The target is YbhF, a putative ATP-binding protein of a bacterial ABC transporter. Its site is formed mostly by helices and loops, with exposed hydrophobic side chains among charged ones. The binder is a 68-residue helical minibinder. All structures and outcomes described here come from computation, not measurement.

Target sequence: MIDVKNLRRSFGQVVAVDGISFTAEKGDVLGLLGPNGAGKSTAMKMLACFLKPDSGTASVCGYDIGKDPIEVRKRLGYLAENVPAYNEMTTAGFLKFVCDAREIKGSARKSAIDKYVPMCAIESVYHQTIDTLSKGYRRRVGLAAALIHDPEVLILDEPTDGLDPNQKHEVRDLINQMAKEKCILVSTHILEEVEAVCNRTIIINKGRVEVDSTPGKLVEEYGGSLDEVFRKITVGKTDKGAA

Starting binder: MKGLSKKERKKREKLASFSFFFFMMAFPENFEGDKVDAKALAEAFEVTEEEVEEAFKRFMKRRRKYMN

In silico complex, binder last:
Amino acid sequence: MIDVKNLRRSFGQVVAVDGISFTAEKGDVLGLLGPNGAGKSTAMKMLACFLKPDSGTASVCGYDIGKDPIEVRKRLGYLAENVPAYNEMTTAGFLKFVCDAREIKGSARKSAIDKYVPMCAIESVYHQTIDTLSKGYRRRVGLAAALIHDPEVLILDEPTDGLDPNQKHEVRDLINQMAKEKCILVSTHILEEVEAVCNRTIIINKGRVEVDSTPGKLVEEYGGSLDEVFRKITVGKTDKGAA
Amino acid sequence: MKGLSKKERKKREKLASFSFFFFMMAFPENFEGDKVDAKALAEAFEVTEEEVEEAFKRFMKRRRKYMN
């Protein structure tokens, strides 16, 4: 579903991505971890066909990001960290606008809305303006918009950040449900989320893939919490006396 | 845009419009009110700045249909 081979991207003298490779398939919930500036955002922008790689290749559902960017974006749902807020629209107006932009019309639009509004548990706010919604409801509206065209691949940028425990549980359950039919890439800095929803994890540091494993194997291998694993890998050899 | 066939022009218009919408949903931090960085988006979409400006106008016109 996702196939990345030696992707590279620089901005002037700064090497943002320095030869990353990984794959992900349907059923994967791949946690993408890394410190700020590690290349995580640049990699996601290249997969979304927003940035061109300097070299290397990547594909989404068999479509090359360089040759077929429209076909890639058709098969891709993207939940931004800060979900766009069209404060003057109702939830209904916003989802209909998203459908219009995706050329989903008539009975297909009704079917898509009838499917994803209940799935994201946003029925109660369907007729409310977006500016009146809590952060949790805004997040789920954004997720419905990312899902409305039924993409095979999802990129979720900090999907549970800033949510209370009950709201986090609801989003985690939805991610697990979607993973049965989809390939999901999750960006999070919250290591509890990786353990809760991810069945794979990639740690990116300084534009390179340092680890591609499972959360369980990482904890077992390093004999500690995933937080300790992350620190050892991303801080490097600055402190050999770590616990 | 001069010198392009009708088919090529239509393909570029679709590319710009869909790419603009996707970008608005995926990377909203790059937009501020009714303003857009046409040069940056033209590079990202592999289209002209004029095509980005036209896509933005179409986006805003479509958006108005769904305002409360």

The first design combines R62->W and Y66->T. Versus the start, it is probably a far weaker binder. In the binder's third helix, R62 originally forms a salt bridge with target D100, while Y66 lies against target M89, G93, K96, F97 and D100. The variant cannot be placed reliably, so loss of these contacts is only a plausible cause.

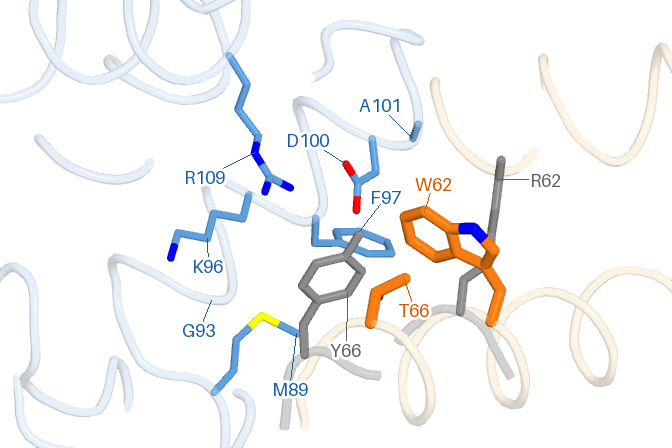
Y66->T and R62->W near target K96, F97 and D100, with old side chains gray, new ones orange and target residues blue. Throughout, dashed lines are the polar contacts of just the one model drawn; the discussion ignores those that don't recur across predictions.

Our model estimates that P28->A with R63->D greatly diminishes binding. At the start, the binder's loop proline touches target A80 and P84, and its arginine runs along target Y86, M89 and F97. A short, charged aspartate seems ill suited to that hydrophobic patch, but there is no dependable pose to check.

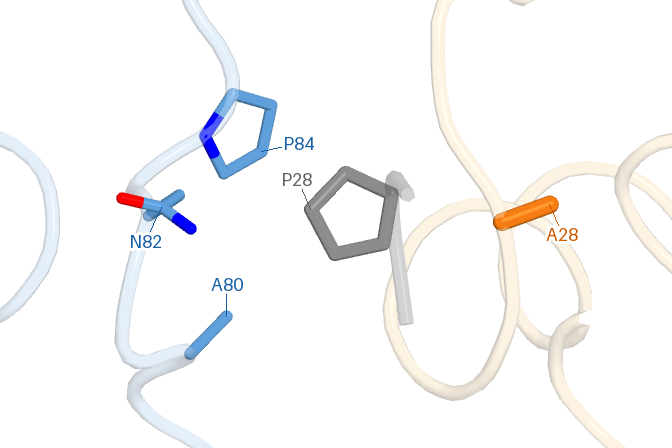
P28->A, laid onto the earlier pose, beside target A80, N82 and P84.

With F22->D and P28->S introduced, predicted affinity falls. From the first helix, binder F22 reaches target A48, R73, L76 and Y78. Aspartate keeps only R73, forming a salt bridge, while the serine just grazes the target and the binder shifts. The charge pair apparently cannot replace the lost packing.

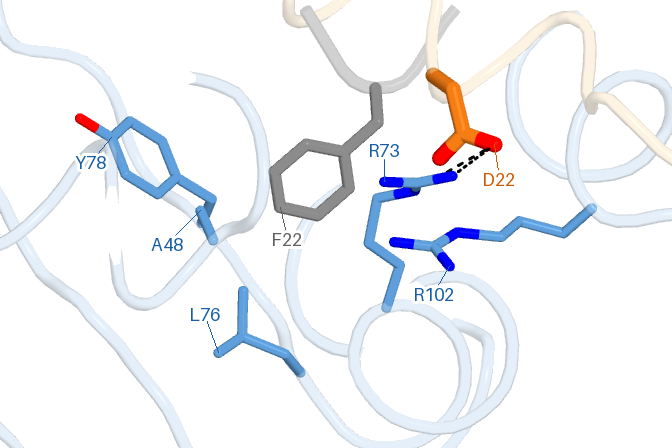
F22->D among target A48, R73, L76 and Y78.

Versus the start, still the best design so far, F23->L with E46->G probably binds about equally well. Leucine keeps the first helix's contact with target F50. Glycine gives up a loop salt bridge to target K52, suggesting that this bridge is dispensable.

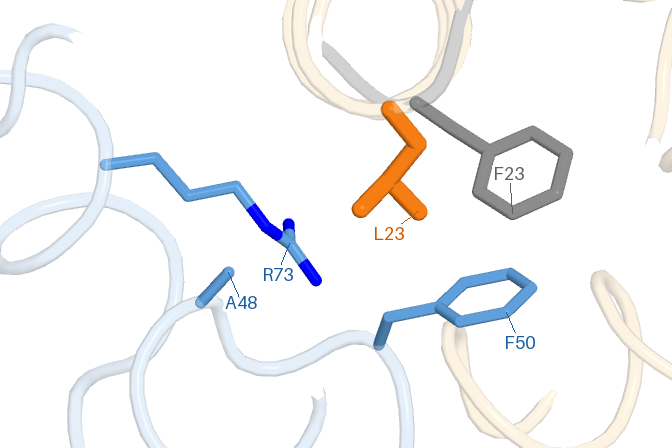
F23->L beside target A48, F50 and R73.

Our model estimates that F21->M with F59->V boosts binding, and both are carried forward. Methionine covers target F97, V98 and A101 as the ring did, and valine, in the third helix, still meets target F97. Binder N30 and L41 now reach target F50, so the benefit may come from a subtle resettling, attributable to neither mutation alone.

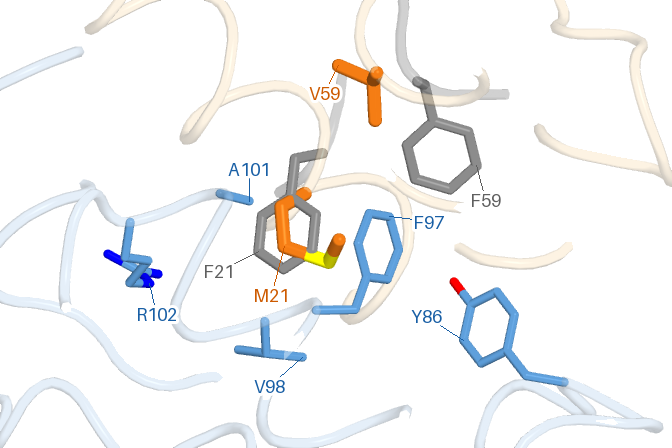
F21->M and F59->V near target F97, V98 and A101.

With F22->L and N68->Q introduced, predicted affinity falls sharply. The terminal glutamine preserves a backbone hydrogen bond to target E88, but leucine holds none of the ring's contacts. The pose moves, and binder F18 and F23 lose contacts too. Hydrophobicity alone seems insufficient at position 22.

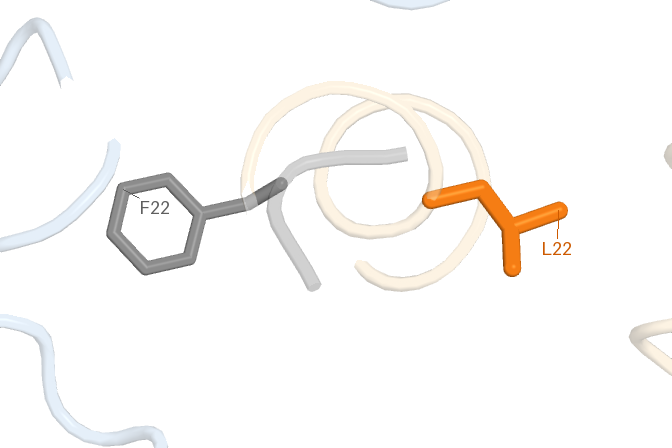
F22->L, with the old binder laid onto the new pose and no target residue near enough to draw.

Versus the best design so far, the M21->F and F23->S variant is probably a much stronger binder, and it takes over. The restored ring covers the same target residues as methionine. Serine retains target F50 but releases C49 and R73, while binder F31 and F45 reach target F50 and R73, respectively. A smaller residue at 23 may let these neighbours approach.

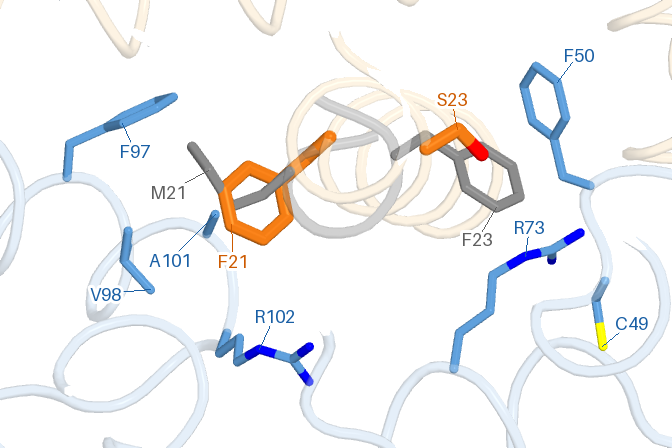
M21->F and F23->S with target F50, R73, F97 and A101.

Our model estimates that F22->D with R63->I greatly diminishes binding. Isoleucine keeps the arginine's packing partners. Aspartate forms salt bridges with target R73 and R102 but abandons target A48, L76 and Y78, again suggesting that charge is a poor substitute for this ring.

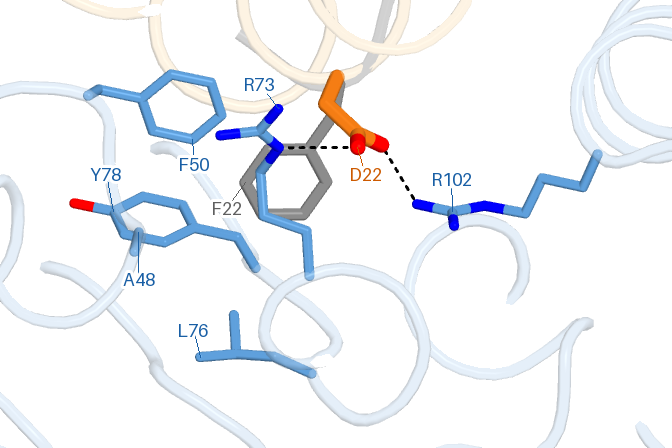
F22->D near target F50, R73, Y78 and R102.

With L41->Y and Y66->V introduced, computed affinity drops steeply. Position 41, in the binder's second helix, touches target F50 either way. Valine keeps target G93 and F97 but loses K96 and the hydrogen bond to D100. Its short, branched side chain may lack the necessary reach.

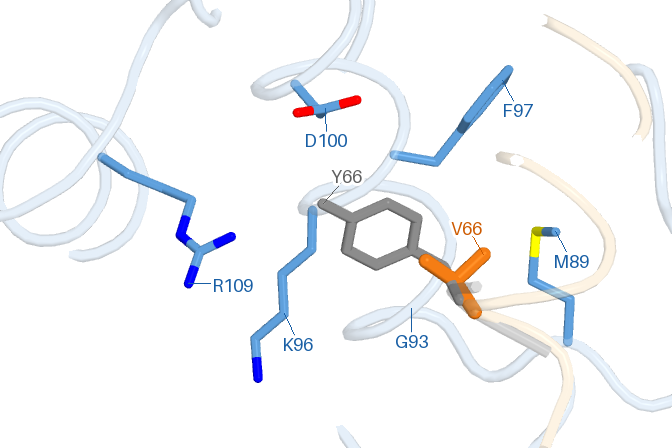
Y66->V beside target G93, K96, F97 and D100.

The F20->V and S23->A variant is probably stronger than the best design so far, and both mutations are kept. Binder position 20 has no consistent target contact before or after. Alanine touches target F50 as serine did, and may better suit both that nonpolar ring and its own helix. Binder F45 also gains contact with target F50.

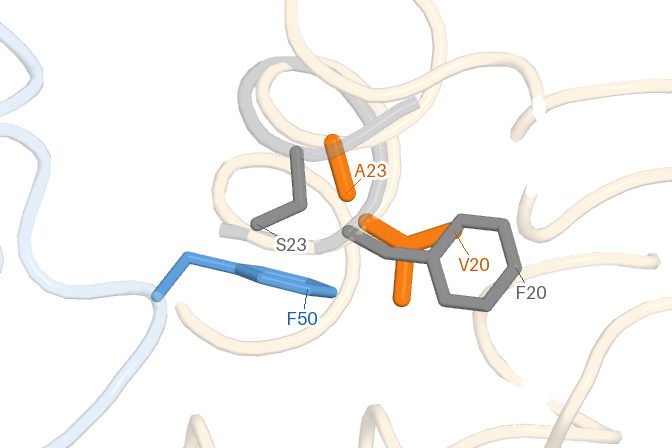
S23->A and F20->V, shown with target F50.

Our model estimates that E29->D with E46->W diminishes binding. Shortening binder loop residue 29 removes a faint contact with target K45. Tryptophan still rests against target K52 but cannot pair with its charge. Since glycine was tolerated at 46, the missing salt bridge is unlikely to be the whole explanation.

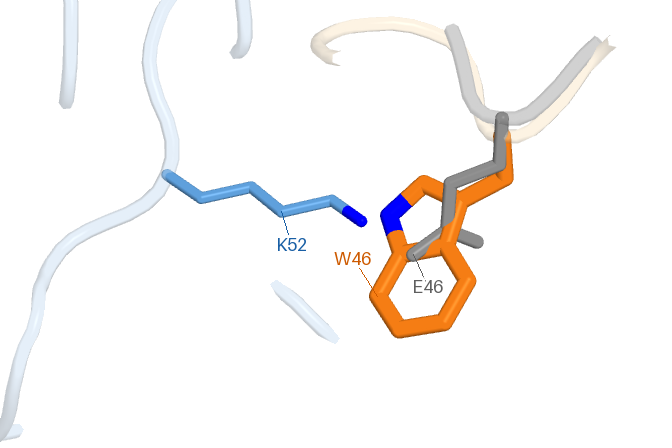
E46->W beside target K52.

With L41->M and R63->Y introduced, predicted affinity holds about steady, and neither is kept. Methionine still meets target F50, and tyrosine covers target Y86, M89 and F97 as arginine does. Binder position 63 therefore seems to supply packing surface more than charge.

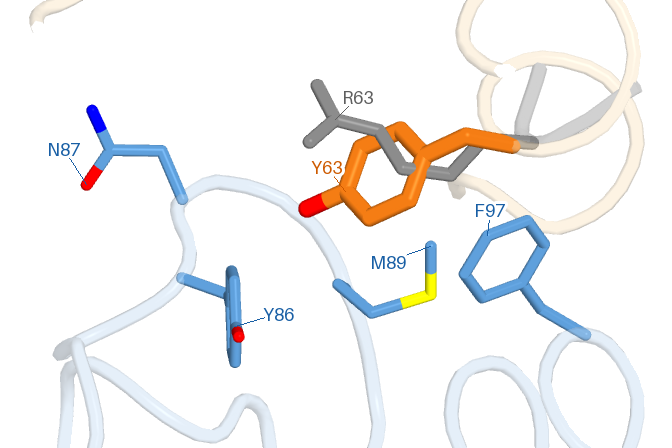
R63->Y against target Y86, M89 and F97.

Versus the best design so far, F21->E with E46->R is probably far weaker. Binder F21 spans target F97, V98, A101 and R102, whereas glutamate retains only A101 and brings charge to a largely hydrophobic patch. Arginine loses the salt bridge to target K52 and sits near the likewise positive target R9. Both changes could hurt.

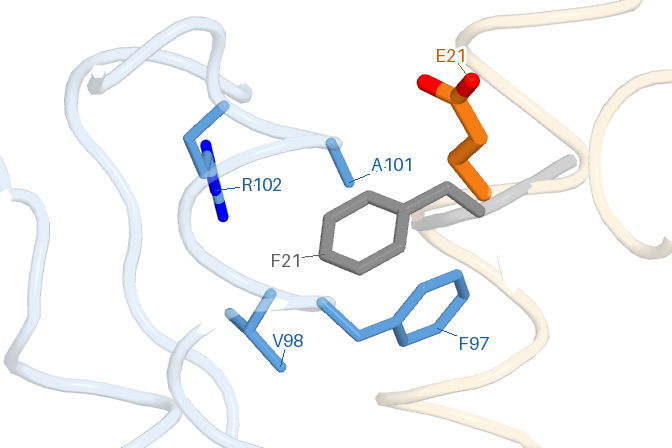
F21->E near target F97, V98, A101 and R102.

Our model estimates that N30->L with R62->K leaves binding essentially unchanged, so the best design stands. Leucine, like asparagine, touches target F50 from a binder loop. Lysine preserves the salt bridge to target D100 and lies along F97 and A101, suggesting that either positive side chain serves.

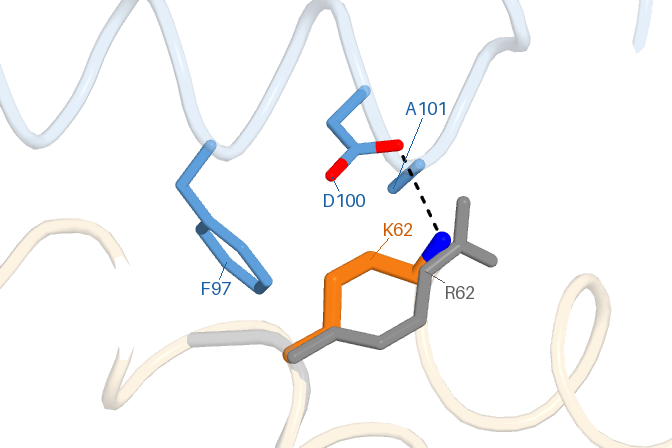
R62->K beside target F97, D100 and A101.

With E46->D and Y66->H introduced, expected affinity stays about level, and neither is adopted. Aspartate still pairs with target K52. Histidine loses the hydrogen bond to target D100 but keeps G93, K96 and F97, so a ring may matter more here than the tyrosine hydroxyl.

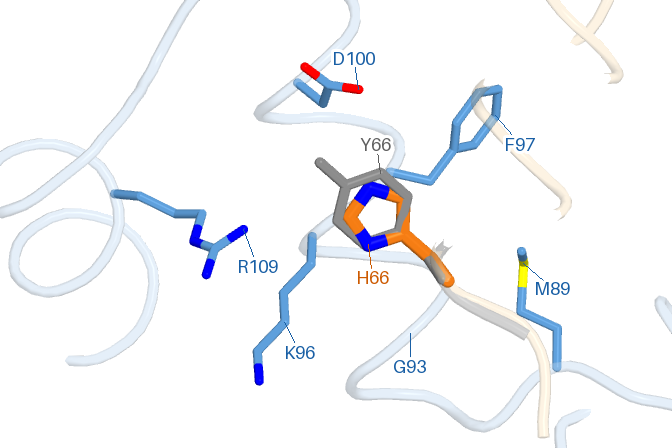
Y66->H near target G93, K96, F97 and D100.

Versus the best design so far, A26->I with V59->Y probably binds far more weakly. Isoleucine still touches target Y78, and tyrosine keeps target F97 while adding a hydrogen bond to Y86. However, binder F18 loses target K74, binder S19 its hydrogen bond to target R73, and binder P28 its contact with target A80. The added bulk may pry the surfaces apart.

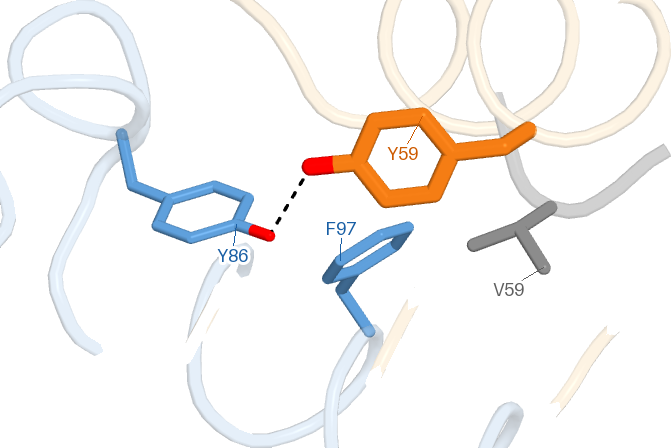
V59->Y beside target Y86 and F97.

The best design overall is the tenth, which differs from the start by F20->V, F23->A and F59->V. It is predicted to bind far better than the start, with a confidently modelled interface.

Final binder: MKGLSKKERKKREKLASFSVFFAMMAFPENFEGDKVDAKALAEAFEVTEEEVEEAFKRVMKRRRKYMN

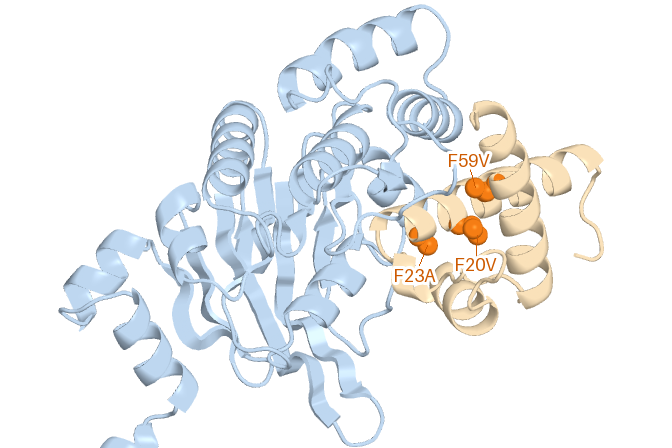
The final complex, with the target pale blue, the binder pale orange and side chains that differ from the start as orange spheres.

Because the mutations come in pairs, the lessons for single positions are inferences. The predictions favor a first helix with a large hydrophobic residue at 21 against target F97, V98 and A101, and phenylalanine at 22 against target A48 and R73. Binder F18 and F27, never varied, also pack broadly, and proline is best retained at 28. Small side chains are favored alongside: alanine at 23 by target F50, alanine at 26 by target Y78, and valine at 59 by target F97.

In the binder's third helix, the predictions favor a positive residue at 62 for target D100, arginine or tyrosine at 63 across target Y86, M89 and F97, and a ring at 66. Binder position 46 accepts either acid or glycine, while designs with tryptophan or arginine there fare worse. The main things to avoid are acids at 21, 22 or 63, short replacements for the rings at 22 and 66, and extra bulk at 26 and 59 together, even when it offers a new hydrogen bond.